Side-chain swaps in a minibinder against an RNase H type-1 domain-containing protein

The target is an RNase H type-1 domain-containing protein from Eubacteriales, possibly a single domain of it. Its site combines helices, loops and strand residues, and faces helices 1 and 4 and one loop of a 63-residue minibinder.

Target sequence: MRVDIYITSQFTGRVTRGHGVYGIVLVTEINGKKYAKAHMAGWNDISYQKLSARAVVDAIQCMNTSAQVVIHLDNAYAEHMAKKGSADGNAYSELWSTFYKKSKEMEQVKVERCSKHEYTEYLHQRMRERQYTVTCVPIHLHN

Starting binder: MKNYTKEEAQDYFGAFMQYVEKNKLSKKEARKAFKKYKKTDAFKSYEKQGDKSLLKFFKKLIE

Here is the predicted structure of the unmutated complex.
Amino acid sequence: MRVDIYITSQFTGRVTRGHGVYGIVLVTEINGKKYAKAHMAGWNDISYQKLSARAVVDAIQCMNTSAQVVIHLDNAYAEHMAKKGSADGNAYSELWSTFYKKSKEMEQVKVERCSKHEYTEYLHQRMRERQYTVTCVPIHLHN
Amino acid sequence: MKNYTKEEAQDYFGAFMQYVEKNKLSKKEARKAFKKYKKTDAFKSYEKQGDKSLLKFFKKLIE
């Protein structure tokens, strides 16, 4: 079974502390018919690279069976790290190690660079409508 | 010289990589911008403690 995973992200804010959102679409084809599932998450107080790592981890963790996976990434950092297979020296090594561990459960994982795909506008519209859950909020002092 | 954590140094380098990518800089423009970025304390910290493989990859992208 082949699964194509498409990732689109948006990031705004300060250099190392911004607001990010990513959308993930998992696509498979059975008997010539496409089936798709979407997942979206928003993050506060996050860097662009950390957002990118979390997006890739969330994407592969949506897999609940071994498959031939093709991941269509939207940035060079995530493309490099996903292909590298080792987190040595990276600040987000725990996130990337989680990705590598899950990837080993797959029959095959391939990575391709894709800045725009057929789900980009769908995901952008869901982002504009805030149809996602923020999964991390800034730590606040006690009220 | 300001001391950056490994995460901070990588986040600043990541922001620079995003700047190059988002603004669709040519390789020549990216190399010029990187020459300026290399003078910053954030990059010096990254060079000392950051992901060398990622740096090598980025240098090849703008070569």

All structures and binding outcomes here are computed predictions, with no measurements behind them. Each mutant is made from, and compared with, the parent sequence, meaning the best design up to that point. Swaps are always in the binder.

1. Q10M replaces a helix 1 glutamine that hydrogen-bonds to target Q49, Y77, N90 and the A91 backbone and rests against A91 and Y92. Predicted binding is essentially unchanged. Methionine gives up those bonds but lies against target Y77 and A91, while the binder's G14 backbone gains a bond to target Q49. These gains may offset the loss.

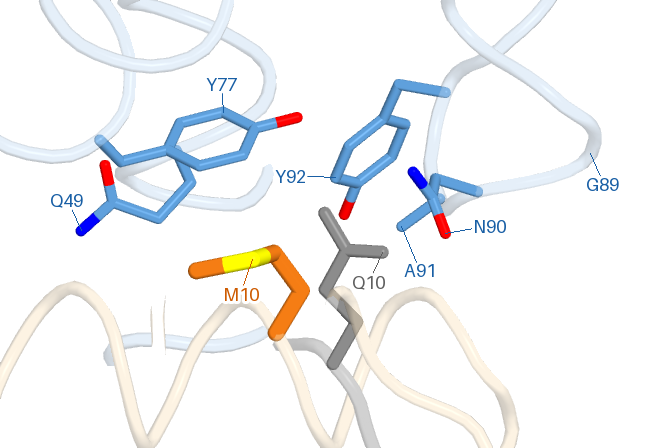
Q10M beside target Q49, Y77, N90 and A91, with the old side chain gray, the new one orange and target residues blue. In every panel, a dashed line is a polar contact in that particular model; the description keeps to bonds found in a majority of the models.

2. E7R and Q18I alter helix 1 residues that touch target Y92 and Y48, respectively. The modelled interaction gets weaker. Both contacts persist, but R7 sits near the positively charged target K50. Repulsion is a plausible cause, though it cannot be separated from the effect of Q18I.

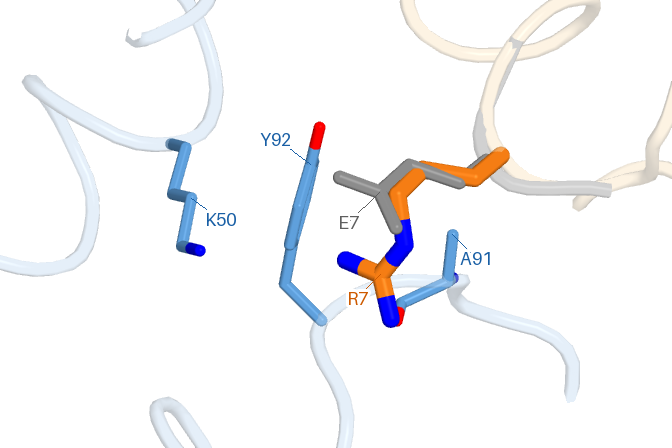
E7R with target K50, A91 and Y92.

3. E7D shortens the glutamate next to target Y92, and Y12I, also in helix 1, removes a ring lying against target V15 and T16. Predicted binding is greatly reduced, and the binder cannot be placed reliably. Either shorter side chain may fail to reach its partners.

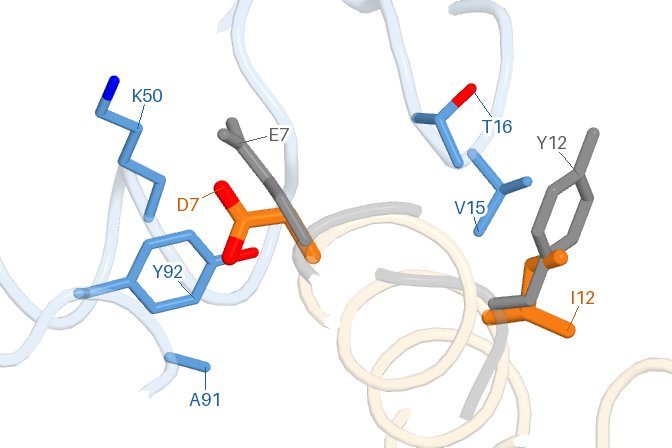
E7D and Y12I with target V15, T16 and Y92.

4. Q10Y changes the glutamine bonded to target Q49, Y77, N90 and A91, while Q18V changes the one beside target Y48. The result is a weaker modelled interaction. Y10 keeps only the bonds to Y77 and N90, and V18 touches target V15 and Y48. Binder K6, Y12 and M17 each lose a contact, suggesting that the pair disturbs the seating of helix 1.

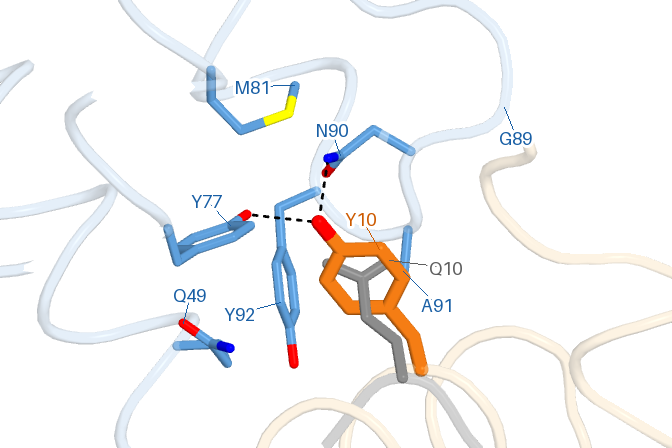
Q10Y among target Q49, Y77, N90, A91 and Y92.

5. E8D shortens a helix 1 residue that only grazes target T16, and F57Q replaces a helix 4 ring resting on target A76 and H80. Predicted binding falls sharply, with no dependable bound arrangement. Loss of the ring seems the likelier cause, although neither swap is tested alone.

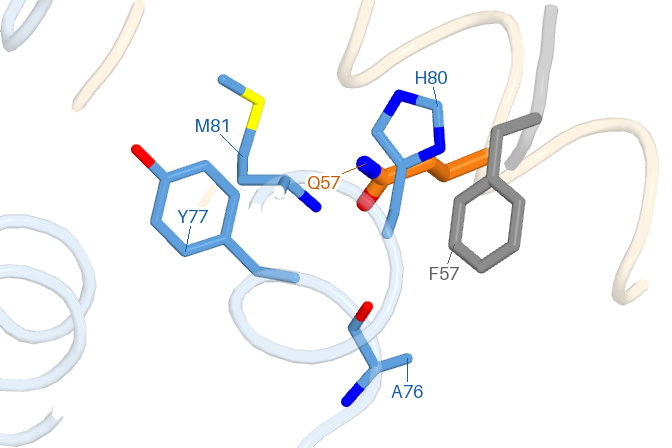
F57Q, overlaid on the parent's pose, with target A76, Y77, H80 and M81.

6. A15K puts lysine in place of a helix 1 alanine that meets target V15. The modelled interaction becomes much weaker, and the binder's position is uncertain. A long, charged side chain probably fits poorly where a methyl group lies against valine.

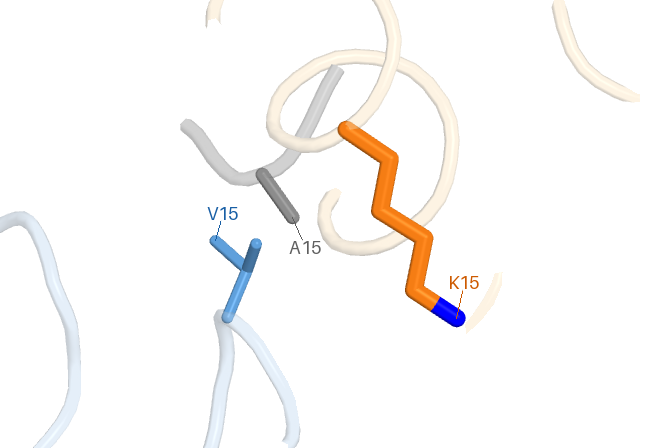
A15K next to target V15.

7. D11Q replaces an aspartate that touches target T16 and hydrogen-bonds to S47 and Y92. G14T, a turn further along helix 1, replaces a glycine that just brushes target Q49. Predicted binding is strongly reduced, leaving no trustworthy contacts to inspect. Glutamine may disrupt the aspartate's bonds, or threonine may crowd a close approach.

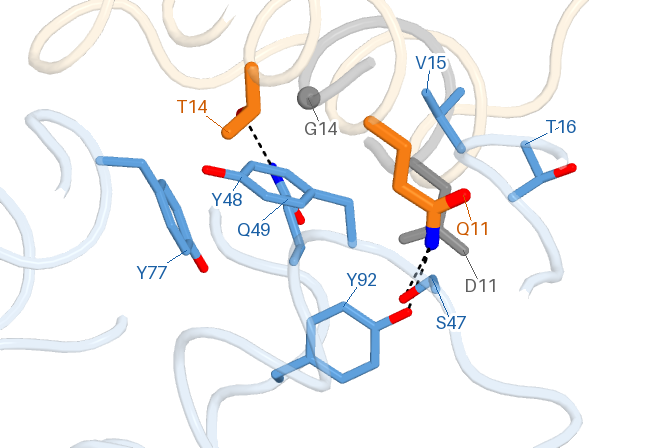
D11Q and G14T with target T16, S47, Q49 and Y92.

8. Q18D changes the glutamine against target Y48, and S53R changes a helix 4 serine hydrogen-bonded to target H80. This mutant has far weaker predicted binding and no well-defined placement. Arginine may be repelled by the nearby target K84, and aspartate may be a poor partner for the Y48 ring.

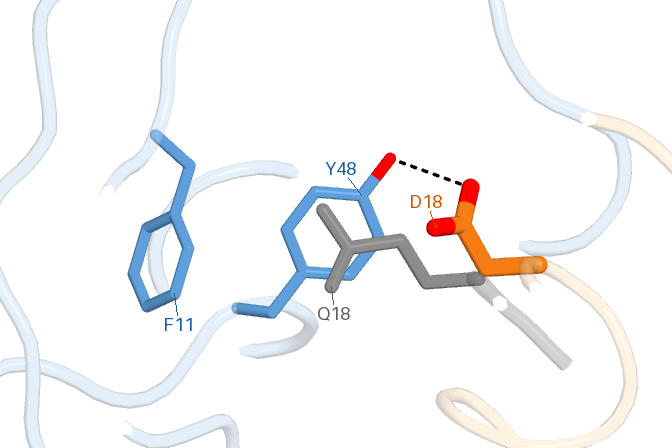
Q18D with target F11 and Y48.

9. F57I exchanges the ring on target A76 and H80 for a branched aliphatic group. The modelled interaction weakens greatly. Isoleucine loses A76 and scarcely reaches H80, and binder Q10 loses its bonds to target Y77, N90 and A91. Hydrophobicity alone appears insufficient here, with the ring's reach and flat face probably mattering too.

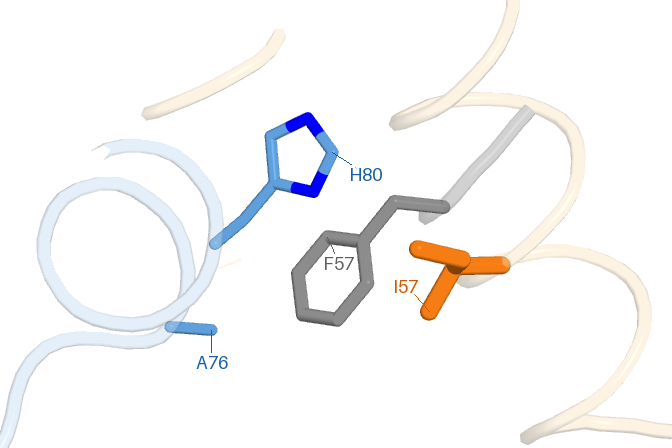
F57I with target A76 and H80.

10. Y12E and L54D put acids in place of the tyrosine on target V15 and T16 and the helix 4 leucine on target Y77 and H80. Predicted binding is much reduced, and no credible pose emerges. Both swaps trade packing surface for a charge that is probably costly to shield from water.

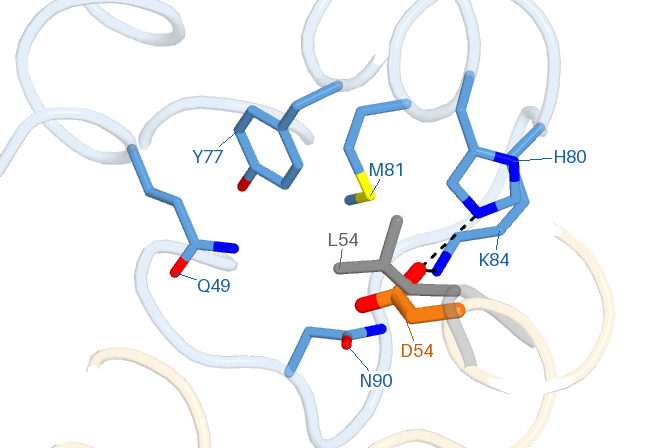
L54D among target Y77, H80, M81 and N90.

11. F57Y adds a hydroxyl to the ring that lies on target A76 and H80. Predicted binding is improved, and this mutant becomes the parent sequence. Tyrosine retains both contacts and hydrogen-bonds to target E79. The gain plausibly comes from adding a polar contact while preserving the aromatic fit.

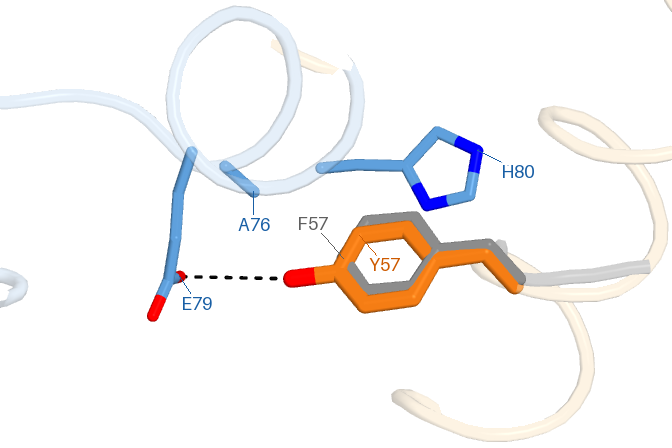
F57Y with target A76, E79 and H80.

12. K6L and E21L change opposite ends of the helix 1 contact face. K6 bonds to the target G89 backbone and touches A91, while E21 contacts target N75, bonds to the A76 backbone and forms a salt bridge with R113. The modelled interaction gets far weaker. L6 still touches A91, and L21 touches A76 and R113, but the polar links are gone. Nonpolar contact apparently cannot replace them at one or both ends.

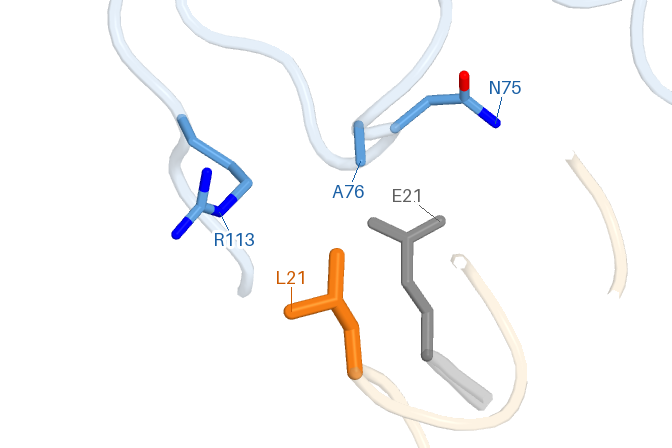
E21L with target N75, A76 and R113.

13. Q18R replaces the glutamine on target Y48, and S53D replaces the serine that, in this parent, bonds to target H80 and K84. The modelled interaction gets stronger, so both swaps join F57Y in the parent sequence. R18 lies against target F11 and Y48 and bonds to the F11 backbone, while D53 forms a salt bridge with K84. Longer reach, charge pairing or both may explain the gain, which comes even though binder Y57 loses its bond to target E79.

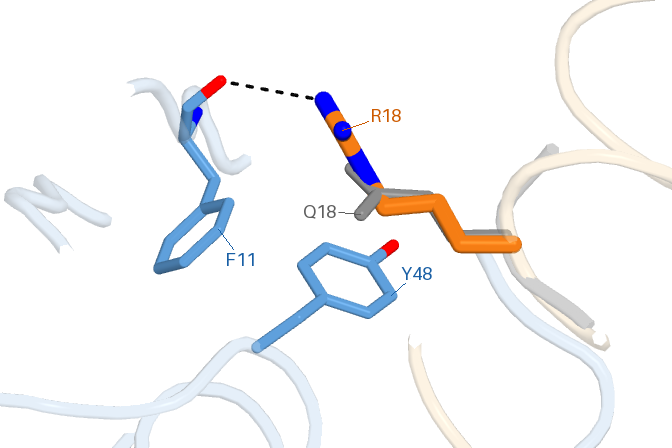
Q18R with target F11 and Y48.

14. L54T places a smaller, polar residue where leucine rests on target Y77 and H80. Predicted binding drops steeply. Threonine makes only glancing contact with them, and D51 in the binder's loop loses its backbone bond to target G89. The shorter side chain probably leaves this patch underfilled.

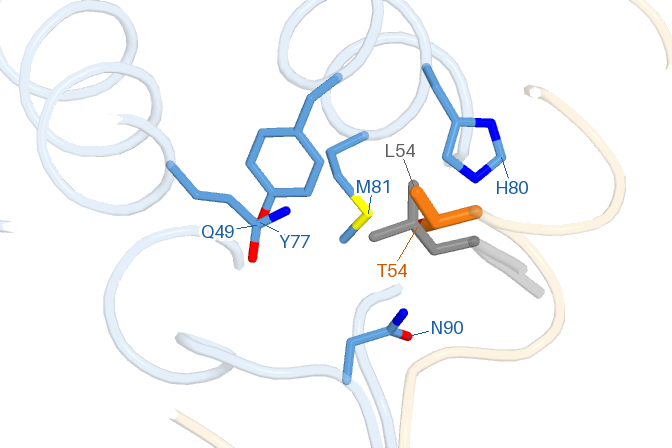
L54T with target Y77, H80 and M81.

15. L54Q puts a longer polar residue at the same contact with target Y77 and H80. Again the modelled interaction is much weaker. Glutamine reaches both rings and bonds to target N90, but binder K6, E7 and Q10 each lose a hydrogen bond. Together with L54T, this suggests that the position needs nonpolar character as well as size.

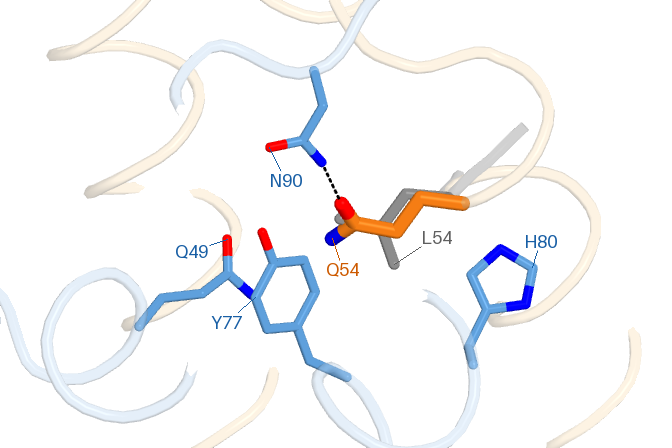
L54Q with target Y77, H80 and N90.

16. K6R alters the lysine on target G89 and A91, and R18F replaces the arginine on target F11 and Y48. A large reduction in predicted binding follows. R6 keeps the G89 backbone bond but loses the packing, while F18 touches target V15 and Y48 and no longer engages F11. Binder Q10 also loses bonds to target Y77, N90 and A91. Either swap could be responsible.

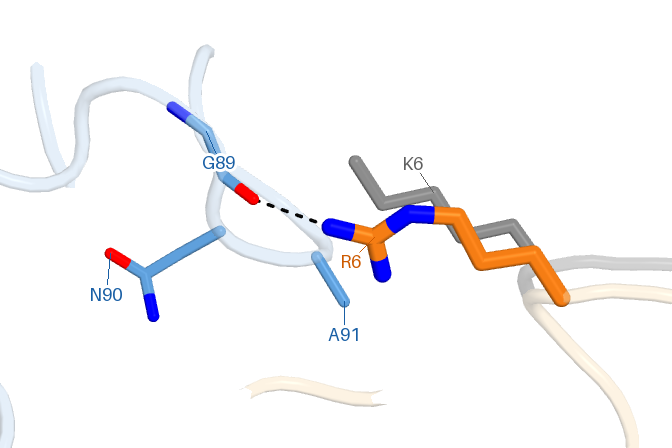
K6R with target G89, N90 and A91.

The best design overall is mutant 13, which carries Q18R, S53D and F57Y. Its predicted binding is greatly improved over the starting binder, and its interface is modelled with confidence.

Final binder: MKNYTKEEAQDYFGAFMRYVEKNKLSKKEARKAFKKYKKTDAFKSYEKQGDKDLLKYFKKLIE

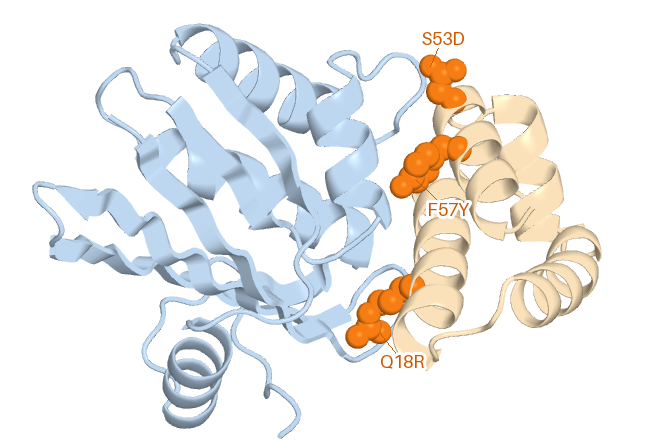
The final complex, with the target pale blue, the binder pale orange and the side chains changed by Q18R, S53D and F57Y as orange spheres.

Along binder helix 1, the predictions favor polar anchors: K6 at the target G89 backbone, D11 at target S47 and Y92, R18 at target F11 and Y48, and E21 opposite target R113. They also favor keeping Y12 against target V15 and T16. All these preferences rest on paired swaps, so individual contributions remain uncertain. Position 10 accepts either hydrogen-bonding glutamine or flexible, nonpolar methionine, and positions 14 and 15 appear best kept small.

In helix 4 and the adjacent loop, the predictions favor leucine at 54 against target Y77 and H80, an aromatic ring at 57 (preferably tyrosine) against target A76 and H80, and the acids D51 and D53 near target K84. They disfavor polar residues at 54, loss of the ring at 57 and lysine at 15. Less certainly, they also disfavor positive charge at 7 or 53, near target K50 and K84.